Biochemist: The target is the nucleoid-associated protein CFE21_00365 from Bacteroidota, or possibly one domain of it: MFDKLGAAKQMADDVKAKLDTITVTGEAANGQVKVVSTGNRKITEVTVDESLLNPVNKEELEDLLVIATNRALELAENVSESEMRAMMSSMMPGLGGLFGK

The starting nanobody, numbered sequentially along its chain, is: QVQLVETGGGLVQAGGSLRLSCAASGNLGSRNIMGWYRQAPGKQRELVAAISSSGTTNYADSVQGRFTISRDNAKNAVYLQMNSLTPEDTAVYFCNARVLDRYGPGSLYNYWGQGTQVTVSS

Co-folded model of the target and the binder:
């Protein structure tokens, strides 16, 4: 029983550590707005093309940031799910003994 | 699916005035930027003036104080009042509408009119 809990915790810790090393980029307006996130949904960088830095572009930039941010978060979620699936698959040959088979 | 139709171009003597109008057909949405660009022979198309749906404006330095952009959101129309014209203002003037596709890839689309000729004689 406790061995199953310890193995599950270690797998979760391993995936979390790996996801911190992975970055994804959400973009809008053909890359004029970019948001970079880790696989753990931590935003690490935002860049905005200089052509969008005029007061006339304020509402446009706000909308683009929403789009780019949501795309970055969606990509981070997809990577998190993919890495969890990959970790579980890499353990599959030995999983029967590990998870109480 | 958005069409822009310009009117008001023509020939005018230096020091004179013209008023350009542009109306958009189709749906621009509630937040967009409309404006005017111009292109003289042998030059790149350049911004003249832009105005957001909320009324914020941006003018090229060369027209500041002489040109006034305005819009009527209910008609999806934009206007350019051009005063104190000089021969250097001679160009084809293009209406522009800049629209964000919120439901697609987050692309900025630019719609362009066919252009209207403004000729300022000395």
């Amino acid at each position: 029983m406790f061995d199953k809990l310890g193995a599950a915790k270690q797998m979760a810790d391993d995936v979390k550590a790996k996801l911190d090393t992975i970055t994804v980029t959400g973009e809008a307006a053909n890359g004029q707005v970019k948001v970079v996130s880790t696989g753990n949904r931590k935003i690490t960088e935002v860049t905005v093309d200089e052509s969008l830095l005029n007061p006339v572009n304020k509402e446009e930039l706000e909308d683009l940031l929403v789009i780019a941010t949501n795309r970055a978060l969606e990509l981070a979620e997809n990577v998190s799910e993919s890495e969890m699936r990959a970790m579980m698959s890499s353990m599959m040959p030995g999983l029967g003994g590990l998870f109480g088979k | 699916q958005v069409q822009l139709v310009e009117t008001g171009g023509g020939l005018v003597q230096a020091g004179g005035s013209l008023r350009l109008s542009c109306a958009a057909s189709g749906n621009l949405g509630s937040r967009n930027i409309m404006g005017w660009y111009r292109q003289a022979p042998g030059k790149q198309r350049e911004l003249v003036a832009a105005i957001s749906s909320s009324g914020t404006t941006n003018y090229a330095d060369s027209v500041q104080g002489r040109f006034t952009i305005s819009r009527d959101n209910a008609k999806n129309a934009v206007y350019l009042q051009m005063n104190s014209l000089t021969p250097e203002d001679t160009a084809v003037y293009f209406c522009n509408a800049r629209v964000l596709d919120r439901y697609g890839p987050g692309s900025l689309y630019n719609y362009w009119g066919q252009g209207t000729q403004v000729t300022v004689s000395s």

Structural biologist: All structures and effects on binding here are a model's predictions, not measured results.

Biochemist: Take S to Q at position 52 with G to S at position 106. Does predicted binding drop?

Structural biologist: Yes, steeply. In the starting design, S52 in CDR2 grazes the target's V56 and E59, and G106 in CDR3 makes a backbone-to-backbone hydrogen bond with the target's A29. The variant cannot be placed reliably on the target. Glutamine may be too bulky, or the loop may need glycine's flexibility, but the pair doesn't separate these possibilities.

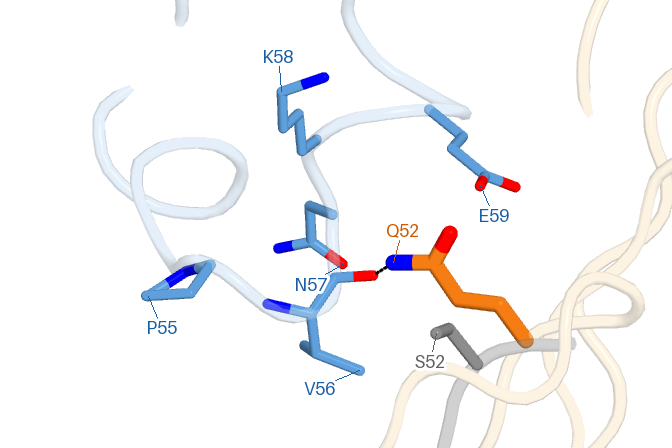
S to Q at position 52 near the target's V56 and E59, with the old side chain gray, the new one orange and target residues blue. These views use one predicted model apiece and draw its polar contacts as dashes; a bond that most other predictions lack is treated as absent in the text.

Biochemist: Does R to P at position 102, with S to A at position 107, make a better predicted binder?

Structural biologist: No, it's about the same. In CDR3, R102 gives up a salt bridge with the target's D63, and the proline rests against the target's I67. Position 107 goes from brushing the target's A29 and N30 to meeting I67 too. Nonpolar contact may offset the lost charge pair. The starting design remains the current lead.

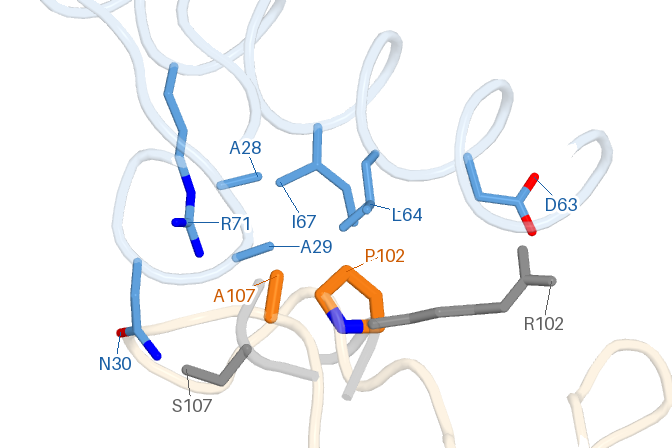
R to P at position 102 and S to A at position 107, with the target's A29, N30, D63 and I67.

Biochemist: Is it correct that R to M at position 98 is predicted to outperform the current lead?

Structural biologist: No, it underperforms badly. R98 in CDR3 lies against the target's helical E60 and forms a salt bridge with it. Methionine is long and flexible but uncharged, and no convincing complex emerges, which suggests the charge matters.

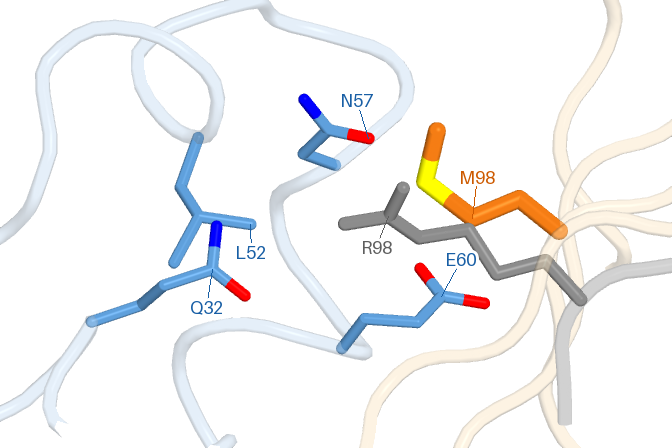
R to M at position 98, with the target's Q32, L52, N57 and E60.

Biochemist: What do you predict for target engagement with S to G at position 107?

Structural biologist: Probably no change. Serine's faint contact with the target's A29 and N30 becomes glycine's faint contact with L64, I67 and R71. The binder's R102 gains a backbone hydrogen bond to R71 but loses its salt bridge, while its L100 leaves L64 and its L108 leaves A29. The loop seems to resettle without net benefit, so the lead stays.

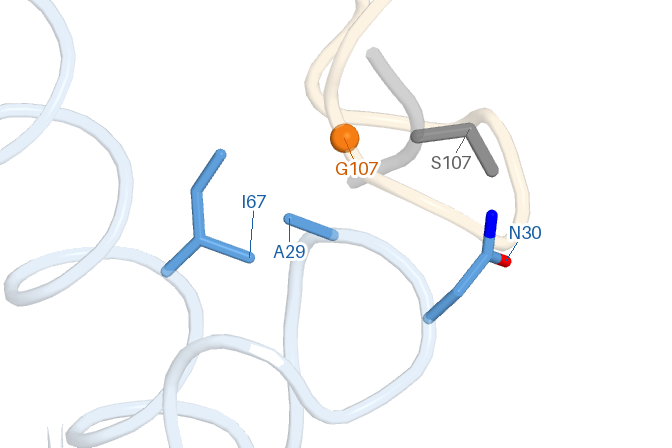
S to G at position 107, with the target's A29, N30 and I67.

Biochemist: Would you class R to S at position 98 as affinity-enhancing, affinity-reducing or neutral?

Structural biologist: Strongly affinity-reducing, by prediction. Serine has neither the reach nor the charge to replace the salt bridge with the target's E60, and the binding mode becomes uncertain.

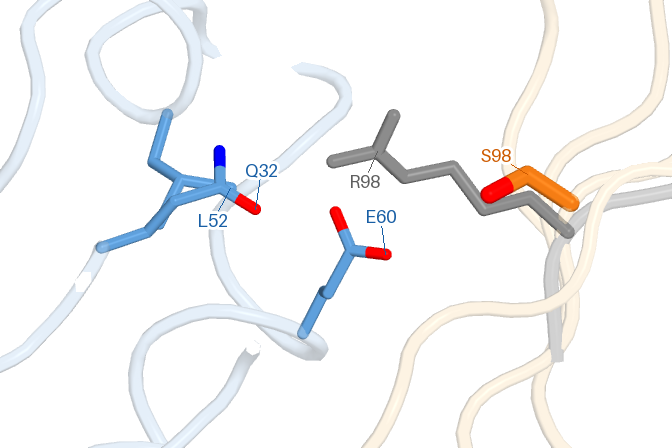
R to S at position 98, with the target's Q32, L52 and E60.

Biochemist: Judge L to T at position 100. Does modelled binding drop?

Structural biologist: No, it holds steady. L100 in CDR3 lies across D63, L64 and I67 on a target helix. Threonine contacts E60, D63 and L64, and hydrogen-bonds to D63. The binder's R102 picks up the target's V66, and S107 touches A28 and bonds to A29's backbone, but G106 loses its bond to A29 and L108 leaves L64. These exchanges apparently cancel, and the lead is unchanged.

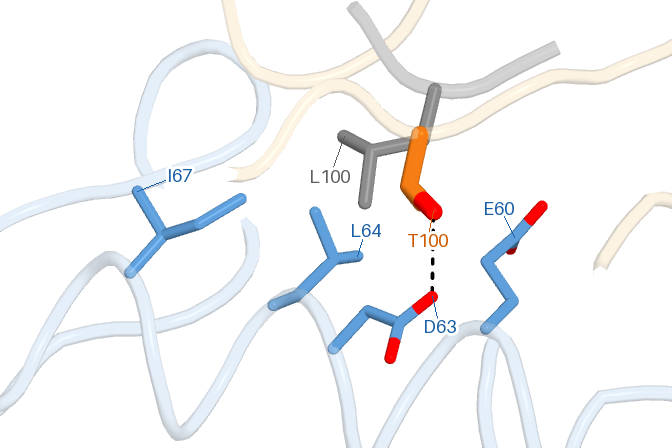
L to T at position 100, with the target's E60, D63, L64 and I67.

Biochemist: Is I to T at position 33 expected to make a better binder?

Structural biologist: No, a far worse one. I33 in CDR1 nestles against the target's V56, N57 and E60, and with threonine the model finds no dependable placement. Both side chains are beta-branched, so the missing nonpolar bulk or added polarity is the likelier cause.

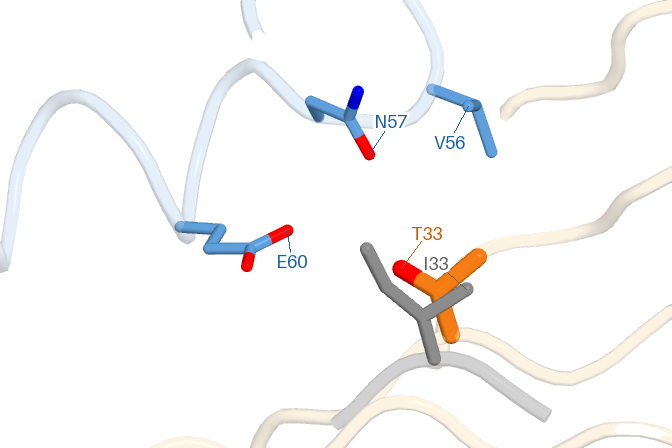
I to T at position 33, with the target's V56, N57 and E60.

Biochemist: Would R to Y at position 98, with R to L at position 102, outperform the current lead?

Structural biologist: No, it is predicted to fall far short. Neither replacement can keep the salt bridges, from R98 to the target's E60 and from R102 to its D63, and no reliable complex forms. The earlier variants make position 98 the main suspect, though this one doesn't isolate it.

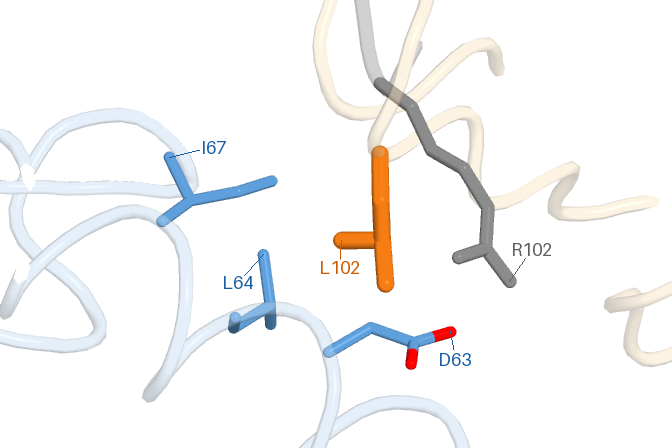
R to L at position 102, overlaid on the earlier design's pose, with the target's D63, L64 and I67.

Biochemist: Predict the consequence of R to A at position 98 with G to R at position 104.

Structural biologist: Probably much weaker engagement, with no trustworthy arrangement to inspect. Alanine removes the salt bridge to the target's E60. G104 in CDR3 skims the target's R71, so arginine there could add repulsion. Either may contribute, and a positive charge elsewhere in the loop brings no rescue.

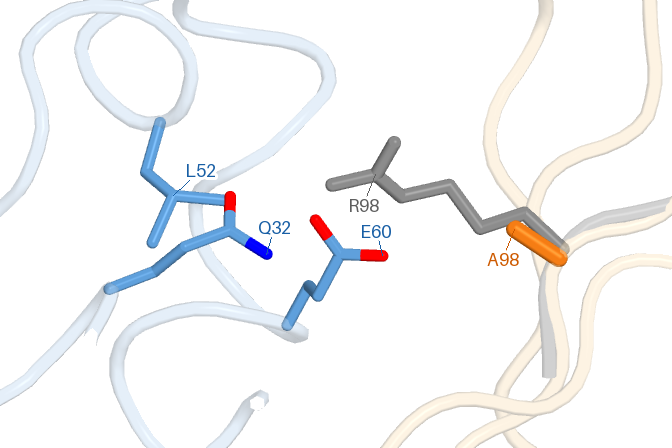
R to A at position 98, overlaid on the earlier design's pose, with the target's Q32, L52 and E60.

Biochemist: How would you classify N to D at position 58 for affinity?

Structural biologist: As sharply reducing, in the model. N58 in CDR2 sits against the target's N54 and V56, whereas the variant has no well-defined position on the target. Aspartate is nearly the same shape, so I suspect its negative charge, beside a valine and on an already acidic surface.

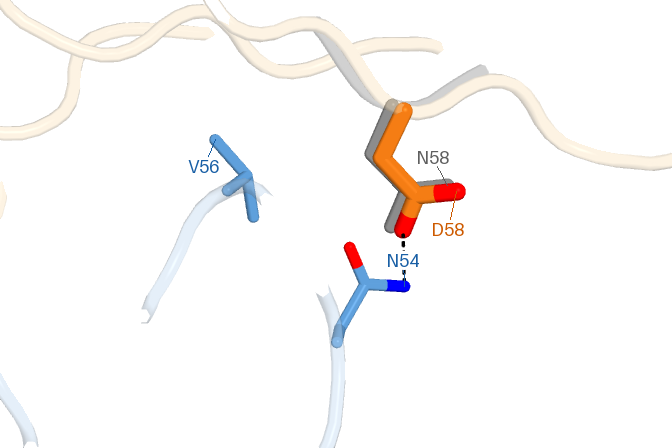
N to D at position 58, with the target's N54 and V56.

Biochemist: With S to I at position 52, does computed binding drop?

Structural biologist: Yes, it drops a long way. Serine only just reaches the target's V56 and E59, yet isoleucine leaves the docking unresolved. Together with the glutamine variant, this suggests there is little room here, whether the larger side chain is polar or not.

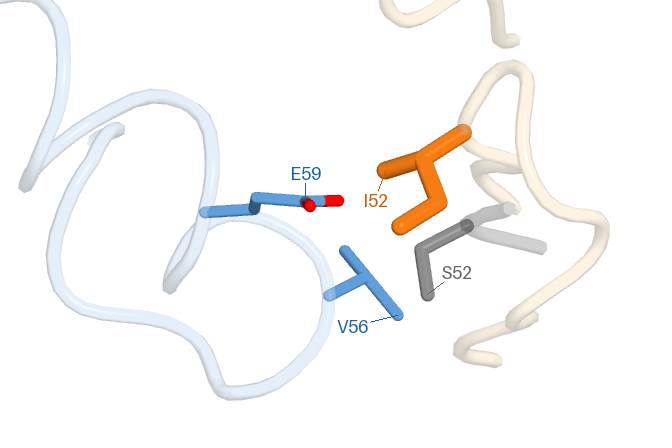
S to I at position 52, with the target's V56 and E59.

Biochemist: Does N to T at position 58, with R to P at position 102, make a better binder?

Structural biologist: Yes, by prediction it does, and it becomes the current lead. T58 keeps contact with the target's V56 and hydrogen-bonds to N54, as suits a side chain with both a methyl and a hydroxyl. P102 trades the D63 salt bridge for contact with I67 and a backbone hydrogen bond to R71. The binder's S107 bonds to A29's backbone and touches I67, which L100 releases. The proline was neutral with a different partner, but neither substitution appears alone, so the credit stays shared.

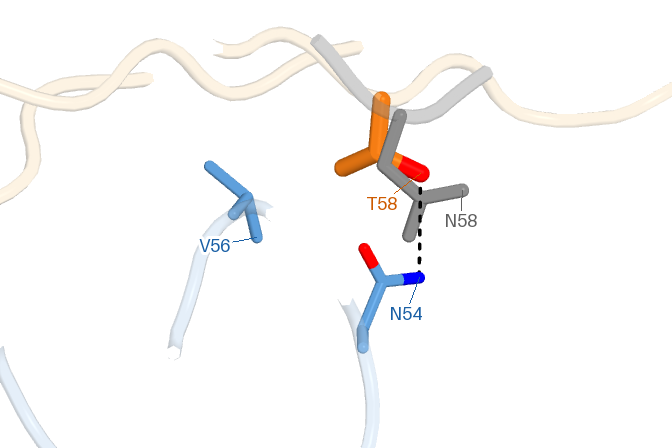
N to T at position 58, with the target's N54 and V56.

Biochemist: Is it fair to expect P to F at position 105, with L to N at position 108, to beat that lead?

Structural biologist: No, it is predicted to do far worse, with no credible bound arrangement. In the lead's CDR3, P105's backbone hydrogen-bonds to the target's R71, and L108 fits against its A29, E60 and L64. Phenylalanine removes proline's constraint, and asparagine puts a polar amide on a partly nonpolar patch. Either could be responsible.

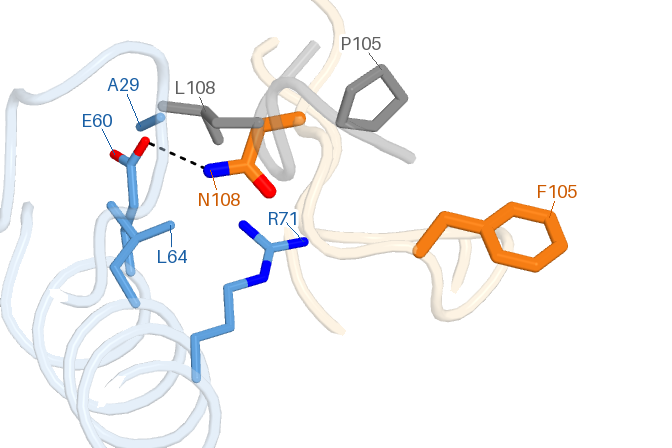
L to N at position 108 and P to F at position 105, with the target's A29, E60, L64 and R71.

Biochemist: What should I to S at position 33 do to engagement?

Structural biologist: Probably weaken it. Where isoleucine covers the target's V56, N57 and E60, serine scarcely reaches E60. As with threonine, a smaller polar residue seems unable to fill the space. The fall is milder here, but the lead differs, so that doesn't rank serine above threonine.

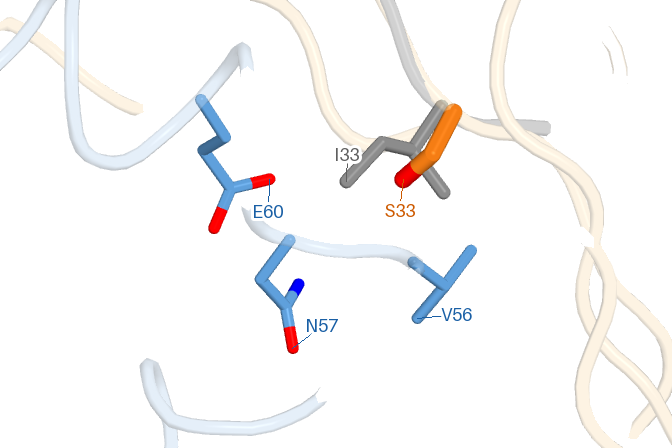
I to S at position 33, with the target's V56, N57 and E60.

Biochemist: Classify T to S at position 57 with G to A at position 106: enhancing, reducing or neutral?

Structural biologist: Neutral for predicted affinity, so neither is kept. Position 57 in CDR2 brushes the target's V56 either way, and A106 retains the backbone hydrogen bond with the target's A29. Glycine thus looks dispensable, which points further toward position 52 as the trouble in the first variant.

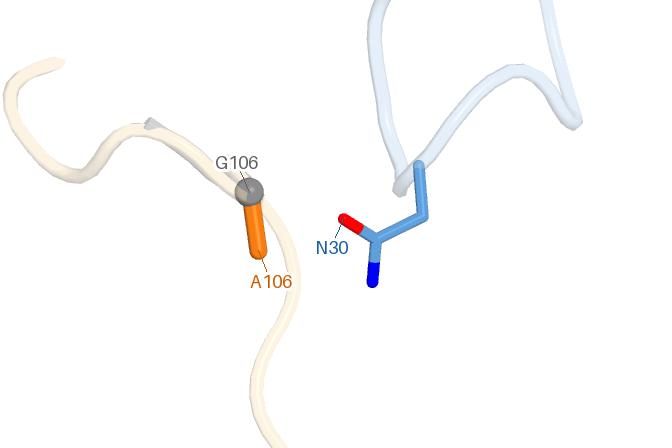
G to A at position 106, with the target's N30.

Biochemist: Judge R to D at position 98. Is binding expected to drop?

Structural biologist: Yes, it drops. The salt bridge gives way to a negative charge close to the target's negative E60. The binder's R31 also loses its hydrogen bond to E59's backbone and its salt bridge with E62, and T58 loses its bond to N54. Repulsion may be shifting the wider interface, though the common thread at position 98 is losing arginine.

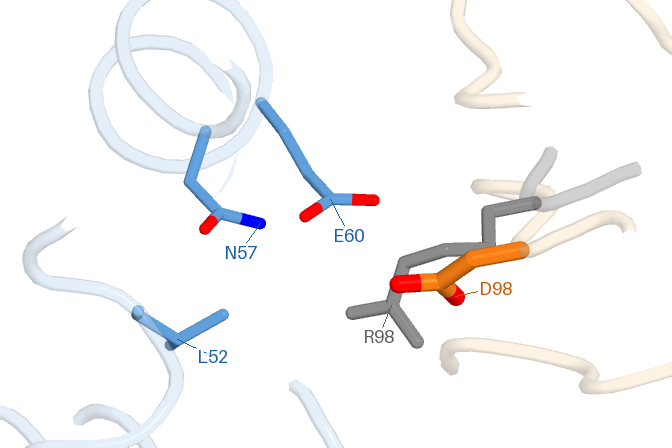
R to D at position 98, with the target's L52, N57 and E60.

Biochemist: Does L to I at position 100 improve the binder?

Structural biologist: Yes, it does in the prediction, and it becomes the current lead. Both residues contact the target's D63 and L64, so the contacts don't explain the gain. Isoleucine may fit more snugly, though branching alone seems insufficient, since threonine was neutral in the starting design.

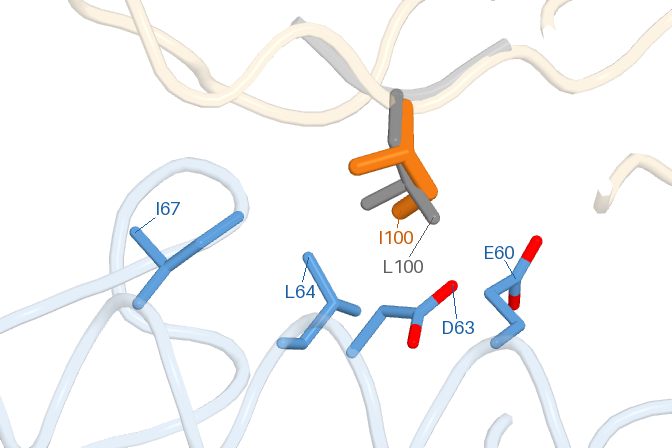
L to I at position 100, with the target's E60, D63, L64 and I67.

Biochemist: Is it correct that P to S at position 105 should outperform the current lead?

Structural biologist: No, it is predicted to underperform. Serine keeps the backbone hydrogen bond to the target's R71, and the binder's I100 gains contact with E60. But P102 loses both I67 and R71, and S107 loses its bond to A29. Proline's ring probably holds the loop in shape for its neighbours.

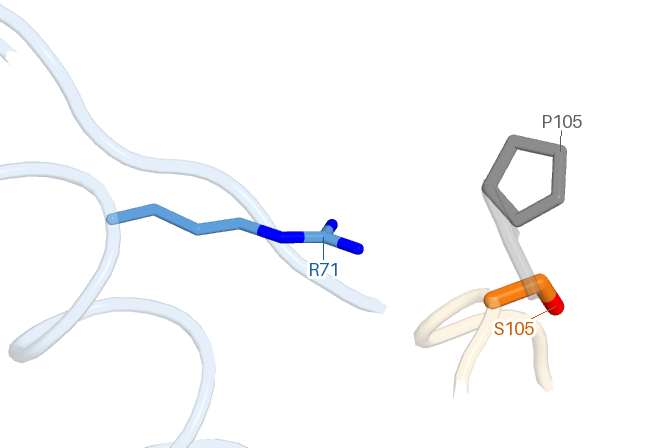
P to S at position 105, with the target's R71.

Biochemist: Which design is best overall?

Structural biologist: The one carrying N to T at position 58, L to I at position 100 and R to P at position 102. It is predicted to bind far better than the start, with a confidently modelled interface: QVQLVETGGGLVQAGGSLRLSCAASGNLGSRNIMGWYRQAPGKQRELVAAISSSGTTTYADSVQGRFTISRDNAKNAVYLQMNSLTPEDTAVYFCNARVIDPYGPGSLYNYWGQGTQVTVSS

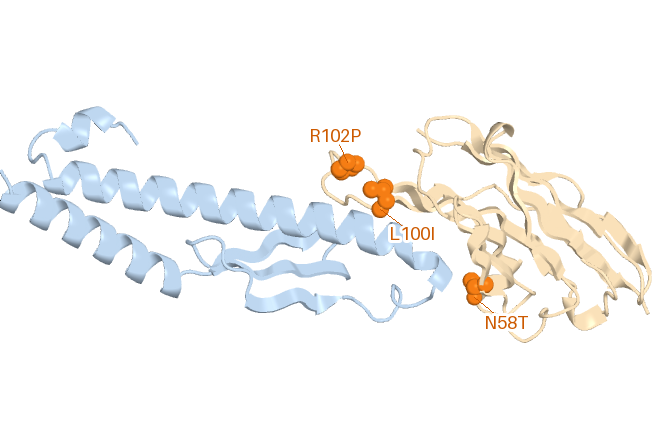
The whole final complex, with the target pale blue, the binder pale orange and the side chains that differ from the start as orange spheres.

Biochemist: So what does this target want from a binder?

Structural biologist: The predictions favor positive charge facing its acidic helix. The binder's R98 pairs with the target's E60, and every variant replacing it fares worse. R31 in CDR1 pairs with E62 and D63, and the binder's S54 hydrogen-bonds to E59, though neither is varied. The salt bridge from position 102 is dispensable.

They also favor nonpolar contact around those charges: the binder's I33 against the target's V56, N57 and E60, T56 and T58 against V56, I100 against D63 and L64, and L108 against A29, E60 and L64. In CDR3, P102 meets the target's I67, and proline at 105 seems to support the loop's hydrogen bonds to R71 and A29, while positions 106 and 107 tolerate some small residues.

They disfavor bulk at binder position 52, small polar residues at 33, negative charge at 58, and giving up either the arginine at 98 or the proline at 105.